Side-chain changes in an antibody Fv directed at a DUF3304 domain-containing protein

The antibody covered a surface of short strands and connecting loops, flanked by helices, on a DUF3304 domain-containing protein from Nissabacter sp. SGAir0207. All structures and effects on binding described here were computed, and none was tested by experiment.

Target sequence: MSGIAVTTGLCLMACTLVQRAAALAGYAAVIRGGDGLEDGGLFLPHGRYGHYWCEVSSGGEHYVVDITADQFGCAPVIVRPAYAPDWPRYVPGDQVLVDSHVAELLEDYAKSAAQ

Starting Fv: VH: QVQLPESGPRLVKPSETLSLTCSVSGESVDSSSHSWTWIRQHPGKGLEWIGNIFHGMPPNYSPSLKTRLTISIDTSKNQFYLRLNSATAADTAVYYCARRKVPDYDDPRSEDGMDVWGQGTTVTVSS VL: DIVMTQSPLSLPVTPGEPASISCRSSQSFNKYQLNIPVDWYLQKPGQSPQLLIYLIKKRYSGVPDRFSGSGSGTYFTLKISRVEAEDVGVYYCMQNFIMPYTFGQGTKVEIK

Folding the sequences together gives this model.
């Protein structure tokens, strides 16, 4: 429980759910992210943001799937070609850092479930 | 050289509509490089973000004002507007317009933040 | 809404001395959370706000290098290495991460 109106720290959990759903449907999915500063992020005309999203591969094509961008004024569900030049713009940051955050989240979630 | 003078009535009666204009000079309001923002400052208090707009996209509004608030652009007059319905005394403030640079995701050195502000216009909501 | 809490609210200074202003976000701490974009603005007496620092630590063009920003997580700091008389006014931090974007309450810096 965050206790405040902000659930944006859970966008990474949403990404793990999308990744699992994509895998069940037979698609590869990578969780991407960036800090909105010097290391990738989500870009909109009115700001730049630290964020996580999924990049789903299908038939040699890559798509962004994002179900938490409404916190930034976007549609609640975004499915669009990766690296498209129009808004919103998703720029992948350091994947080692993103992967370490995913690992920490899953470890923490497993601990909570086991207590 | 970009300037953002605000204008509109200084006195608004309760329940009426507060309407303000930001006149943009030195740059086009439909620029792909900037977005446009309304900020207010209540008497003796700090700054409050009201909303913003980028030409060609829906505006974003502060949730506390959203049901009464409209922000819009008129490219032919090179202006953007604030309309706040059903005014109350709590809407008494100095109102500022400001410009924010659209992020250049290809250039990590690109500037950000609200870099140009209007001079402010005082609106009093009173009987 | 994210509340940005500044400290101190009043900061009397002697010219030539350093000054430091802090800003804390009410957002719950989340170790997976990427950084929050935070700006700093100065409102000199009788003037509109002016941008000093954007994206936590980046100095806006023309801002003297005596101003610096830092921070991470929920805690952010603006420092003035050597205060000058022209630096008086009210300093505001602003989070630009979650709408509504919110300002701190302001820190009034004045010559003592």
């Amino acid at each position: 429980m965050s206790g405040i109106a902000v659930t944006t720290g859970l966008c990474l959990m949403a990404c793990t759910l999308v990744q699992r759903a994509a895998a069940l449907a037979g698609y590869a999915a990578v969780i991407r992210g960036g800090d909105g500063l010097e290391d990738g992020g989500l870009f909109l005309p009115h700001g730049r943001y630290g964020h996580y999203w999924c990049e789903v591969s299908s038939g040699g094509e890559h798509y962004v799937v994002d179900i938490t961008a409404d916190q930034f004024g976007c549609a609640p569900v975004i499915v669009r070609p990766a690296y498209a030049p129009d808004w919103p713009r998703y720029v992948p940051g350091d994947q080692v850092l993103v992967d370490s955050h995913v690992a920490e989240l899953l470890e923490d979630y497993a601990k909570s479930a086991a207590q | 050289q970009v300037q953002l003078p605000e204008s509109g009535p200084r006195l608004v009666k309760p329940s009426e509509t507060l309407s303000l204009t930001c006149s943009v000079s030195g740059e086009s309001v439909d620029s792909s490089s900037h977005s446009w923002t309304w900020i207010r400052q209540h008497p003796g208090k700090g700054l409050e973000w009201i909303g913003n707009i980028f030409h060609g996209m829906p505006p974003n509004y502060s949730p506390s004002l959203k049901t009464r608030l409209t922000i819009s652009i008129d490219t032919s007059k090179n202006q953007f507007y604030l309309r706040l319905n059903s005014a109350t005394a709590a809407d008494t403030a100095v109102y500022y317009c400001a410009r924010r640079k659209v992020p250049d995701y290809d250039d990590p050195r690109s500037e950000d933040g609200m870099d140009v502000w209007g001079q402010g216009t005082t609106v009093t909501v009173s009987s | 809404d994210i509340v940005m809490t500044q400290s101190p609210l009043s900061l009397p200074v002697t010219p030539g001395e350093p000054a430091s202003i802090s800003c804390r976000s009410s957002q719950s701490f989340n170790k997976y959370q990427l950084n929050i974009p935070v700006d700093w603005y100065l409102q000199k007496p009788g003037q509109s706000p002016q941008l000093l620092i954007y994206l936590i630590k980046k100095r806006y063009s023309g801002v003297p290098d005596r101003f610096s920003g830092s921070g991470s997580g929920t805690y952010f700091t603006l420092k003035i290495s050597r205060v000058e008389a022209e630096d008086v006014g009210v300093y505001y931090c602003m989070q630009n991460f979650i709408m509504p974007y919110t300002f701190g309450q302001g820190t009034k810096v004045e010559i003592k």

Residues were numbered sequentially along each chain, and those given without a chain name belong to the target. Each variant was compared with the reference, the best design up to that point, and its changes were dropped unless it became the new reference.

Following heavy-chain D106->E, in CDR-H3, predicted affinity was roughly maintained. Neither acid touched the target steadily, so the extra methylene apparently had little to act on.

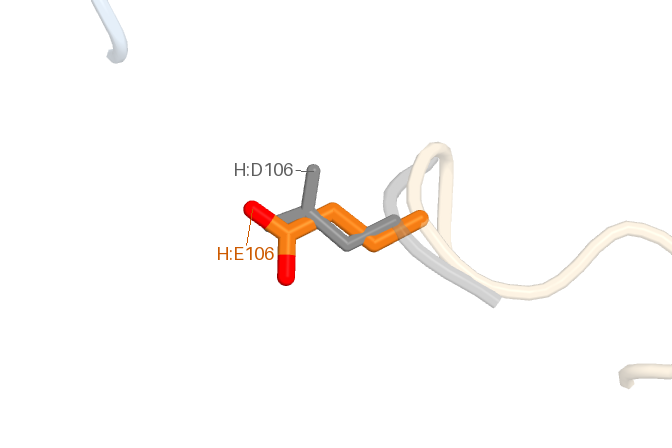
Heavy-chain D106->E, with the old side chain in gray and the new in orange; target residues, blue in the close-ups, are too distant to appear here. Dashes in these pictures mark polar contacts in a single prediction; the description keeps to bonds found in a majority of the models.

In the models, heavy-chain E111->W with light-chain Q27->K appeared to compromise binding severely. Heavy-chain position 111 only grazed target R48 with either side chain, while the lysine gave up the glutamine's packing on I4. The antibody shifted on the target, heavy-chain Y105 left F43 and V91, and light-chain K31 lost its salt bridge to D108. Neither change could be blamed separately.

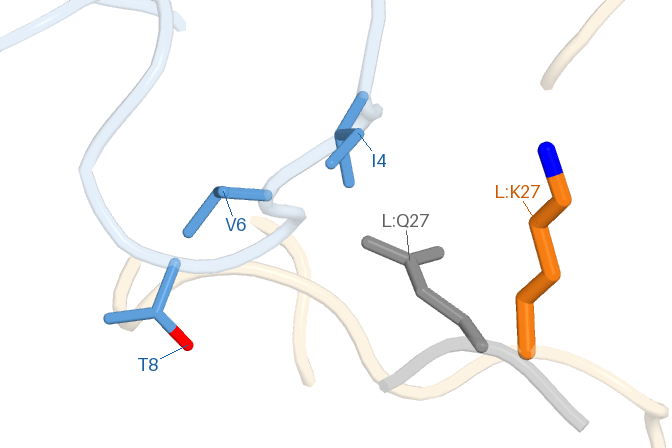
Light-chain Q27->K beside target I4, V6 and T8.

The predicted affinity conferred by light-chain I36->R and M99->L exceeded that of the reference. In CDR-L1, the isoleucine had made no steady contact, whereas the arginine packed on target G50 and hydrogen-bonded to its backbone. In CDR-L3, the methionine had rested on H46; the leucine lay against F72 instead and formed a backbone-to-backbone hydrogen bond with Q71. Either change might have helped, and both were carried into the new reference.

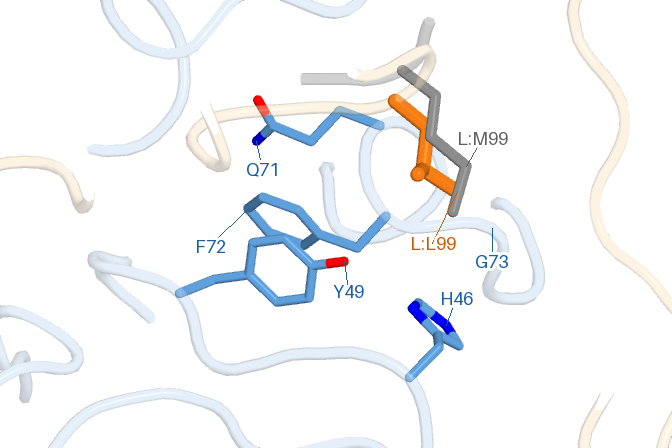
Light-chain M99->L among target H46, Q71 and F72.

If heavy-chain Y105->P were made, the models indicated, binding would probably be improved. This CDR-H3 tyrosine had packed on target F43, W87, R89 and V91 and hydrogen-bonded to R89. Proline kept only the packing on F43, W87 and R89, so a large aromatic side chain seemed unnecessary. Elsewhere, light-chain N35 settled against D35 and L37, while light-chain R36 lost its hydrogen bond to G50. The contacts did not clearly explain the gain. This variant became the reference.

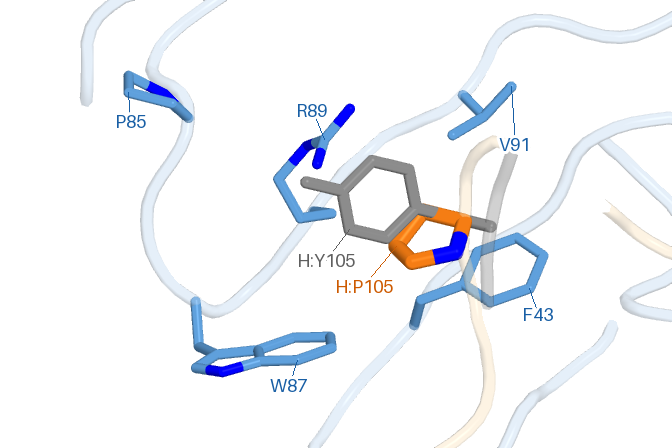
Heavy-chain Y105->P facing target F43, W87, R89 and V91.

After light-chain I98->R, in CDR-L3, the antibody was predicted to hold the target about as tightly as the reference did. Arginine kept the isoleucine's contact with target Q71 and also reached F72, but formed no salt bridge to exploit its charge.

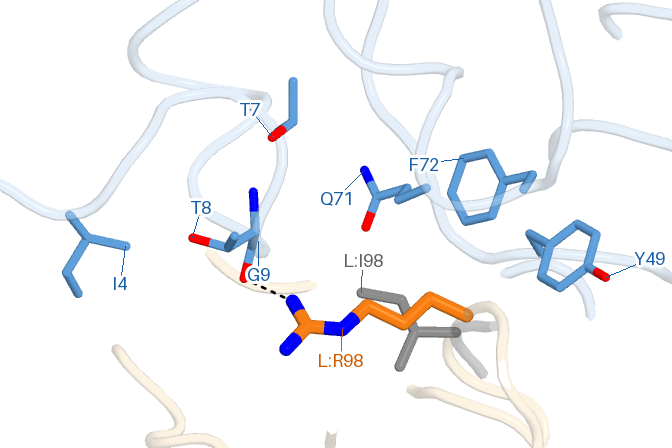
Light-chain I98->R near target Q71 and F72.

Following heavy-chain P103->T and R109->Y, both in CDR-H3, predicted affinity decreased sharply. The proline had nestled against target F43, L44, P45, G47 and R48. Threonine hydrogen-bonded to R48 and packed on it, but abandoned the rest, and heavy-chain M57, V102 and P105 all lost W87. The arginine had merely brushed E38, and the tyrosine made no steady contact. The lost proline was thus the likelier cause, although it was not isolated.

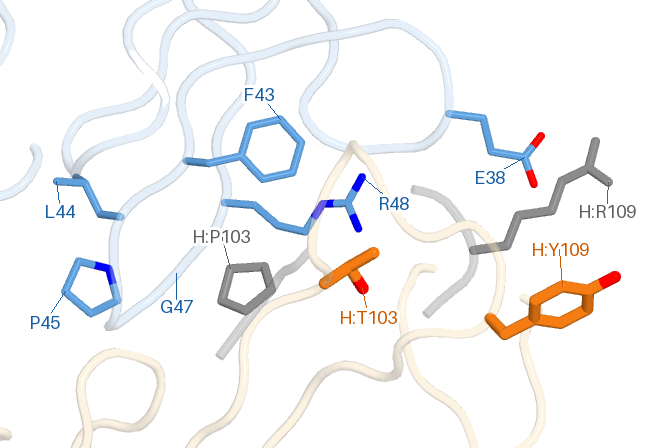
Heavy-chain P103->T and R109->Y with target E38, F43, P45 and R48.

In the calculations, light-chain L99->G appeared to weaken binding. Both the packing on target F72 and the backbone hydrogen bond with Q71 disappeared, and neighboring light-chain I98 left Q71. Glycine can make the same backbone bonds as leucine, so the side chain had probably helped hold the loop in place.

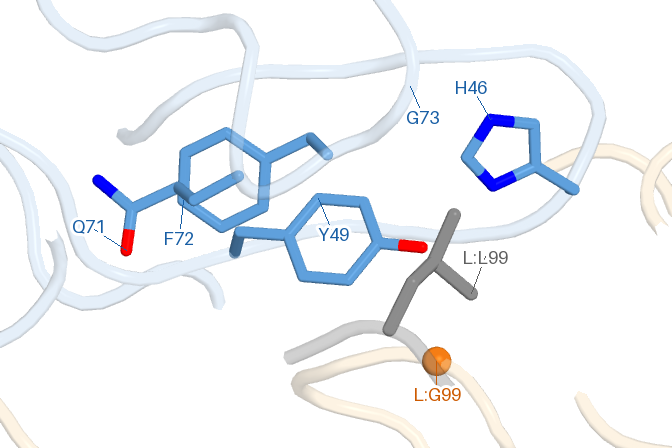
Light-chain L99->G near target Q71 and F72.

The computed affinity conferred by heavy-chain P108->L and light-chain L34->F roughly equaled that of the reference. The new CDR-H3 leucine retained the proline's packing on target E38 and backbone hydrogen bond to R48, and added F43. The CDR-L1 phenylalanine still covered G34, D35 and Y52 and extended to G33 and G50, where the lack of side chains presumably left room. Light-chain N35, however, lost D35 and L37, which may have offset the added packing.

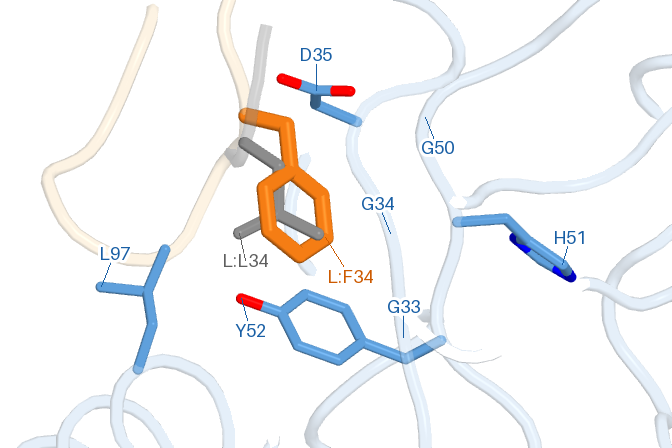
Light-chain L34->F over target G33, G34, D35, G50 and Y52.

If heavy-chain P103->D and light-chain I98->F were made, modeled binding would probably be greatly compromised. Aspartate formed a salt bridge with target R48 but surrendered the proline's broad packing, and the heavy chain lost its contacts with W87 as it had with threonine. The phenylalanine only skimmed Y49 and Q71, where isoleucine had packed on Q71. Despite the accompanying changes, the recurring pattern suggested that a polar bond to R48 could not replace the fit of the proline ring.

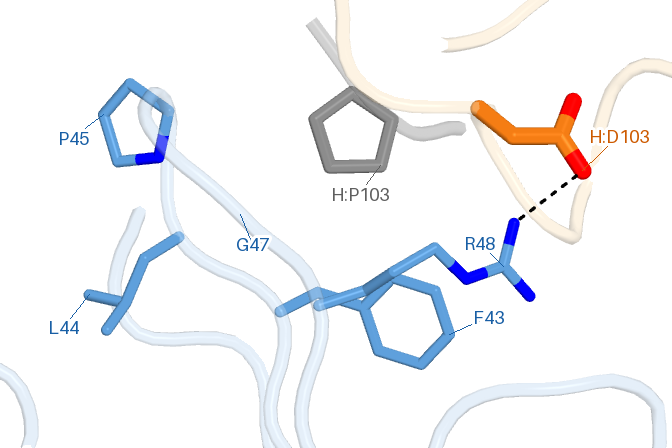
Heavy-chain P103->D beside target F43, L44, P45, G47 and R48.

After light-chain L99->I and Y101->N, the expected grip on the target was about as tight as that of the reference. Isoleucine preserved the backbone bond with target Q71 and the packing on F72, and also touched H46. Asparagine lost the tyrosine's packing on Y49 and its hydrogen bonds to Y49 and the H46 backbone. Those contacts were either dispensable or compensated for.

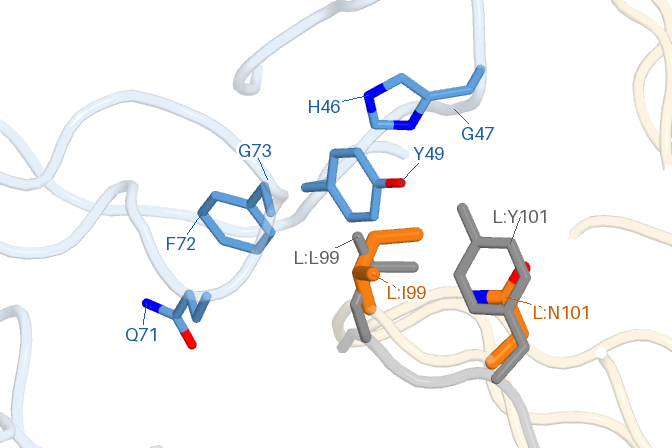
Light-chain L99->I and Y101->N with target H46, Y49, Q71 and F72.

Following light-chain N35->G and L99->M, predicted affinity was essentially maintained. Glycine exchanged the asparagine's packing on target D35 and L37 for a backbone-to-backbone hydrogen bond with D35. Methionine returned to H46, giving up Q71 and F72. A bulky hydrophobic side chain therefore seemed able to serve in either arrangement, although the glycine might have masked a cost.

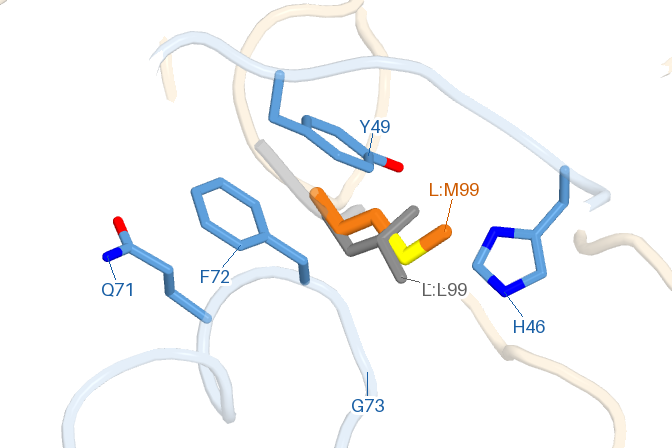
Light-chain L99->M among target H46, Q71 and F72.

In the models, light-chain L99->A appeared to undermine binding heavily. Alanine lost target Q71 and F72 without reaching H46, and heavy-chain N60 also lost its hydrogen bond to H46. A new salt bridge between heavy-chain D112 and R48 did not make up the deficit. A methyl group was presumably too small to span the gap, though the contacts left unclear why it fared worse than glycine.

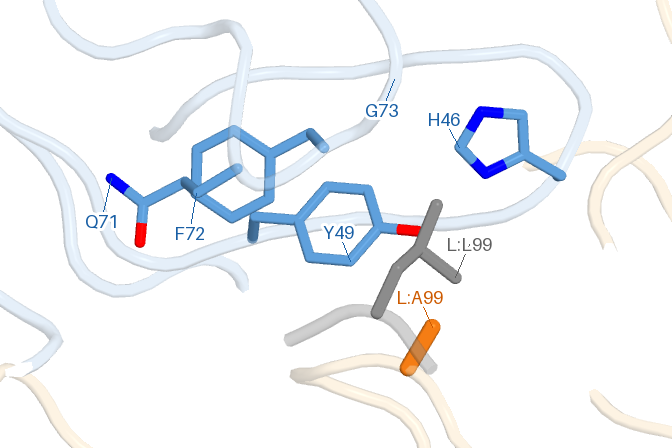
Light-chain L99->A near target H46, Q71 and F72.

The predicted affinity conferred by heavy-chain P105->A and light-chain I98->K was on a par with that of the reference. Alanine kept target F43 and R89 but lost W87, while lysine, like arginine before it, packed on both Q71 and F72. This suggested that compactness at heavy-chain position 105 mattered more than the proline ring itself.

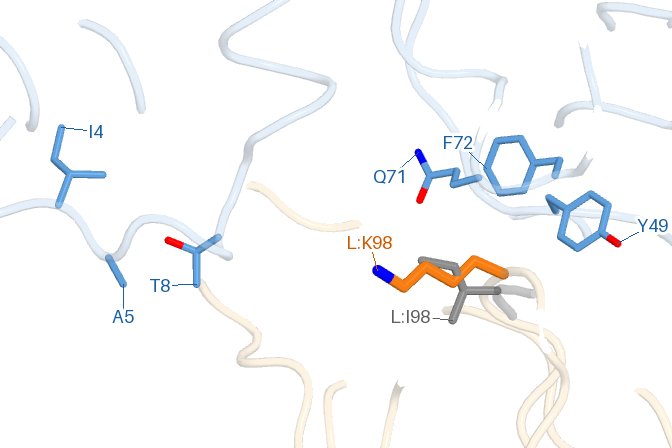
Light-chain I98->K near target Q71 and F72.

If heavy-chain F54->V and light-chain L55->Y were made, the calculations implied, binding would probably be impaired. In CDR-H2, valine still touched target P45, though it offered less surface than an aromatic ring. In CDR-L2, tyrosine kept the leucine's packing on L37 and R48 and added a hydrogen bond to R48. Meanwhile, heavy-chain P103 lost F43 and heavy-chain M57 lost W87. Poorer packing around P45 was a plausible cause, but the changes were not separated.

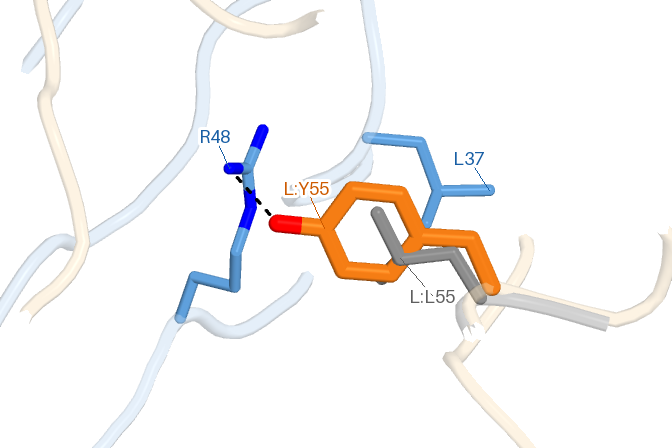
Light-chain L55->Y against target L37 and R48.

After light-chain Q27->G, the antibody was predicted to bind about as tightly as the reference. This CDR-L1 glutamine had only brushed target A5, and glycine made no steady contact, so there was evidently little to lose.

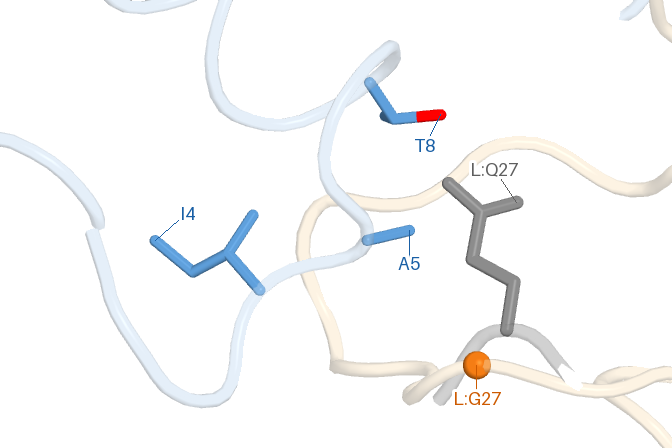
Light-chain Q27->G near target I4, A5 and T8.

The best design overall combined heavy-chain Y105->P with light-chain I36->R and M99->L. It was predicted to bind far better than the starting antibody, and its interface was modeled with confidence.

Final Fv: VH: QVQLPESGPRLVKPSETLSLTCSVSGESVDSSSHSWTWIRQHPGKGLEWIGNIFHGMPPNYSPSLKTRLTISIDTSKNQFYLRLNSATAADTAVYYCARRKVPDPDDPRSEDGMDVWGQGTTVTVSS VL: DIVMTQSPLSLPVTPGEPASISCRSSQSFNKYQLNRPVDWYLQKPGQSPQLLIYLIKKRYSGVPDRFSGSGSGTYFTLKISRVEAEDVGVYYCMQNFILPYTFGQGTKVEIK

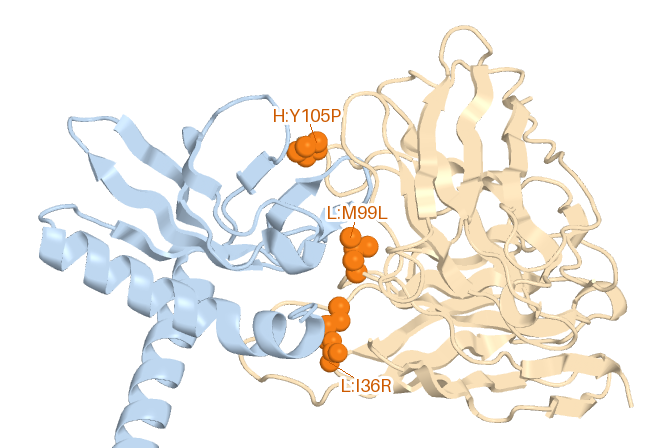
The final complex, with the target in pale blue, the antibody in pale orange and the side chains that differ from the start as orange spheres.

The predictions favored close nonpolar packing on the target segment from F43 to R48 and on W87. They pointed to proline at heavy-chain position 103, a compact residue at heavy-chain 105 and, less certainly, phenylalanine at heavy-chain 54. Near target H46, Q71 and F72, they favored a bulky hydrophobic residue at light-chain 99, such as leucine, isoleucine or methionine. Arginine at light-chain 36 accompanied a gain, but its own contribution remained unresolved.

The final model also placed light-chain Y32 against target L12, H101, E104 and L105, and paired light-chain K31 with E104 and D108, light-chain K58 with E38, and heavy-chain D106 with R89. The need for these contacts was not established. The predictions argued against glycine or alanine at light-chain 99 and against trading packing for polar bonds to R48, since added contacts with that arginine repeatedly failed to rescue a poorer fit.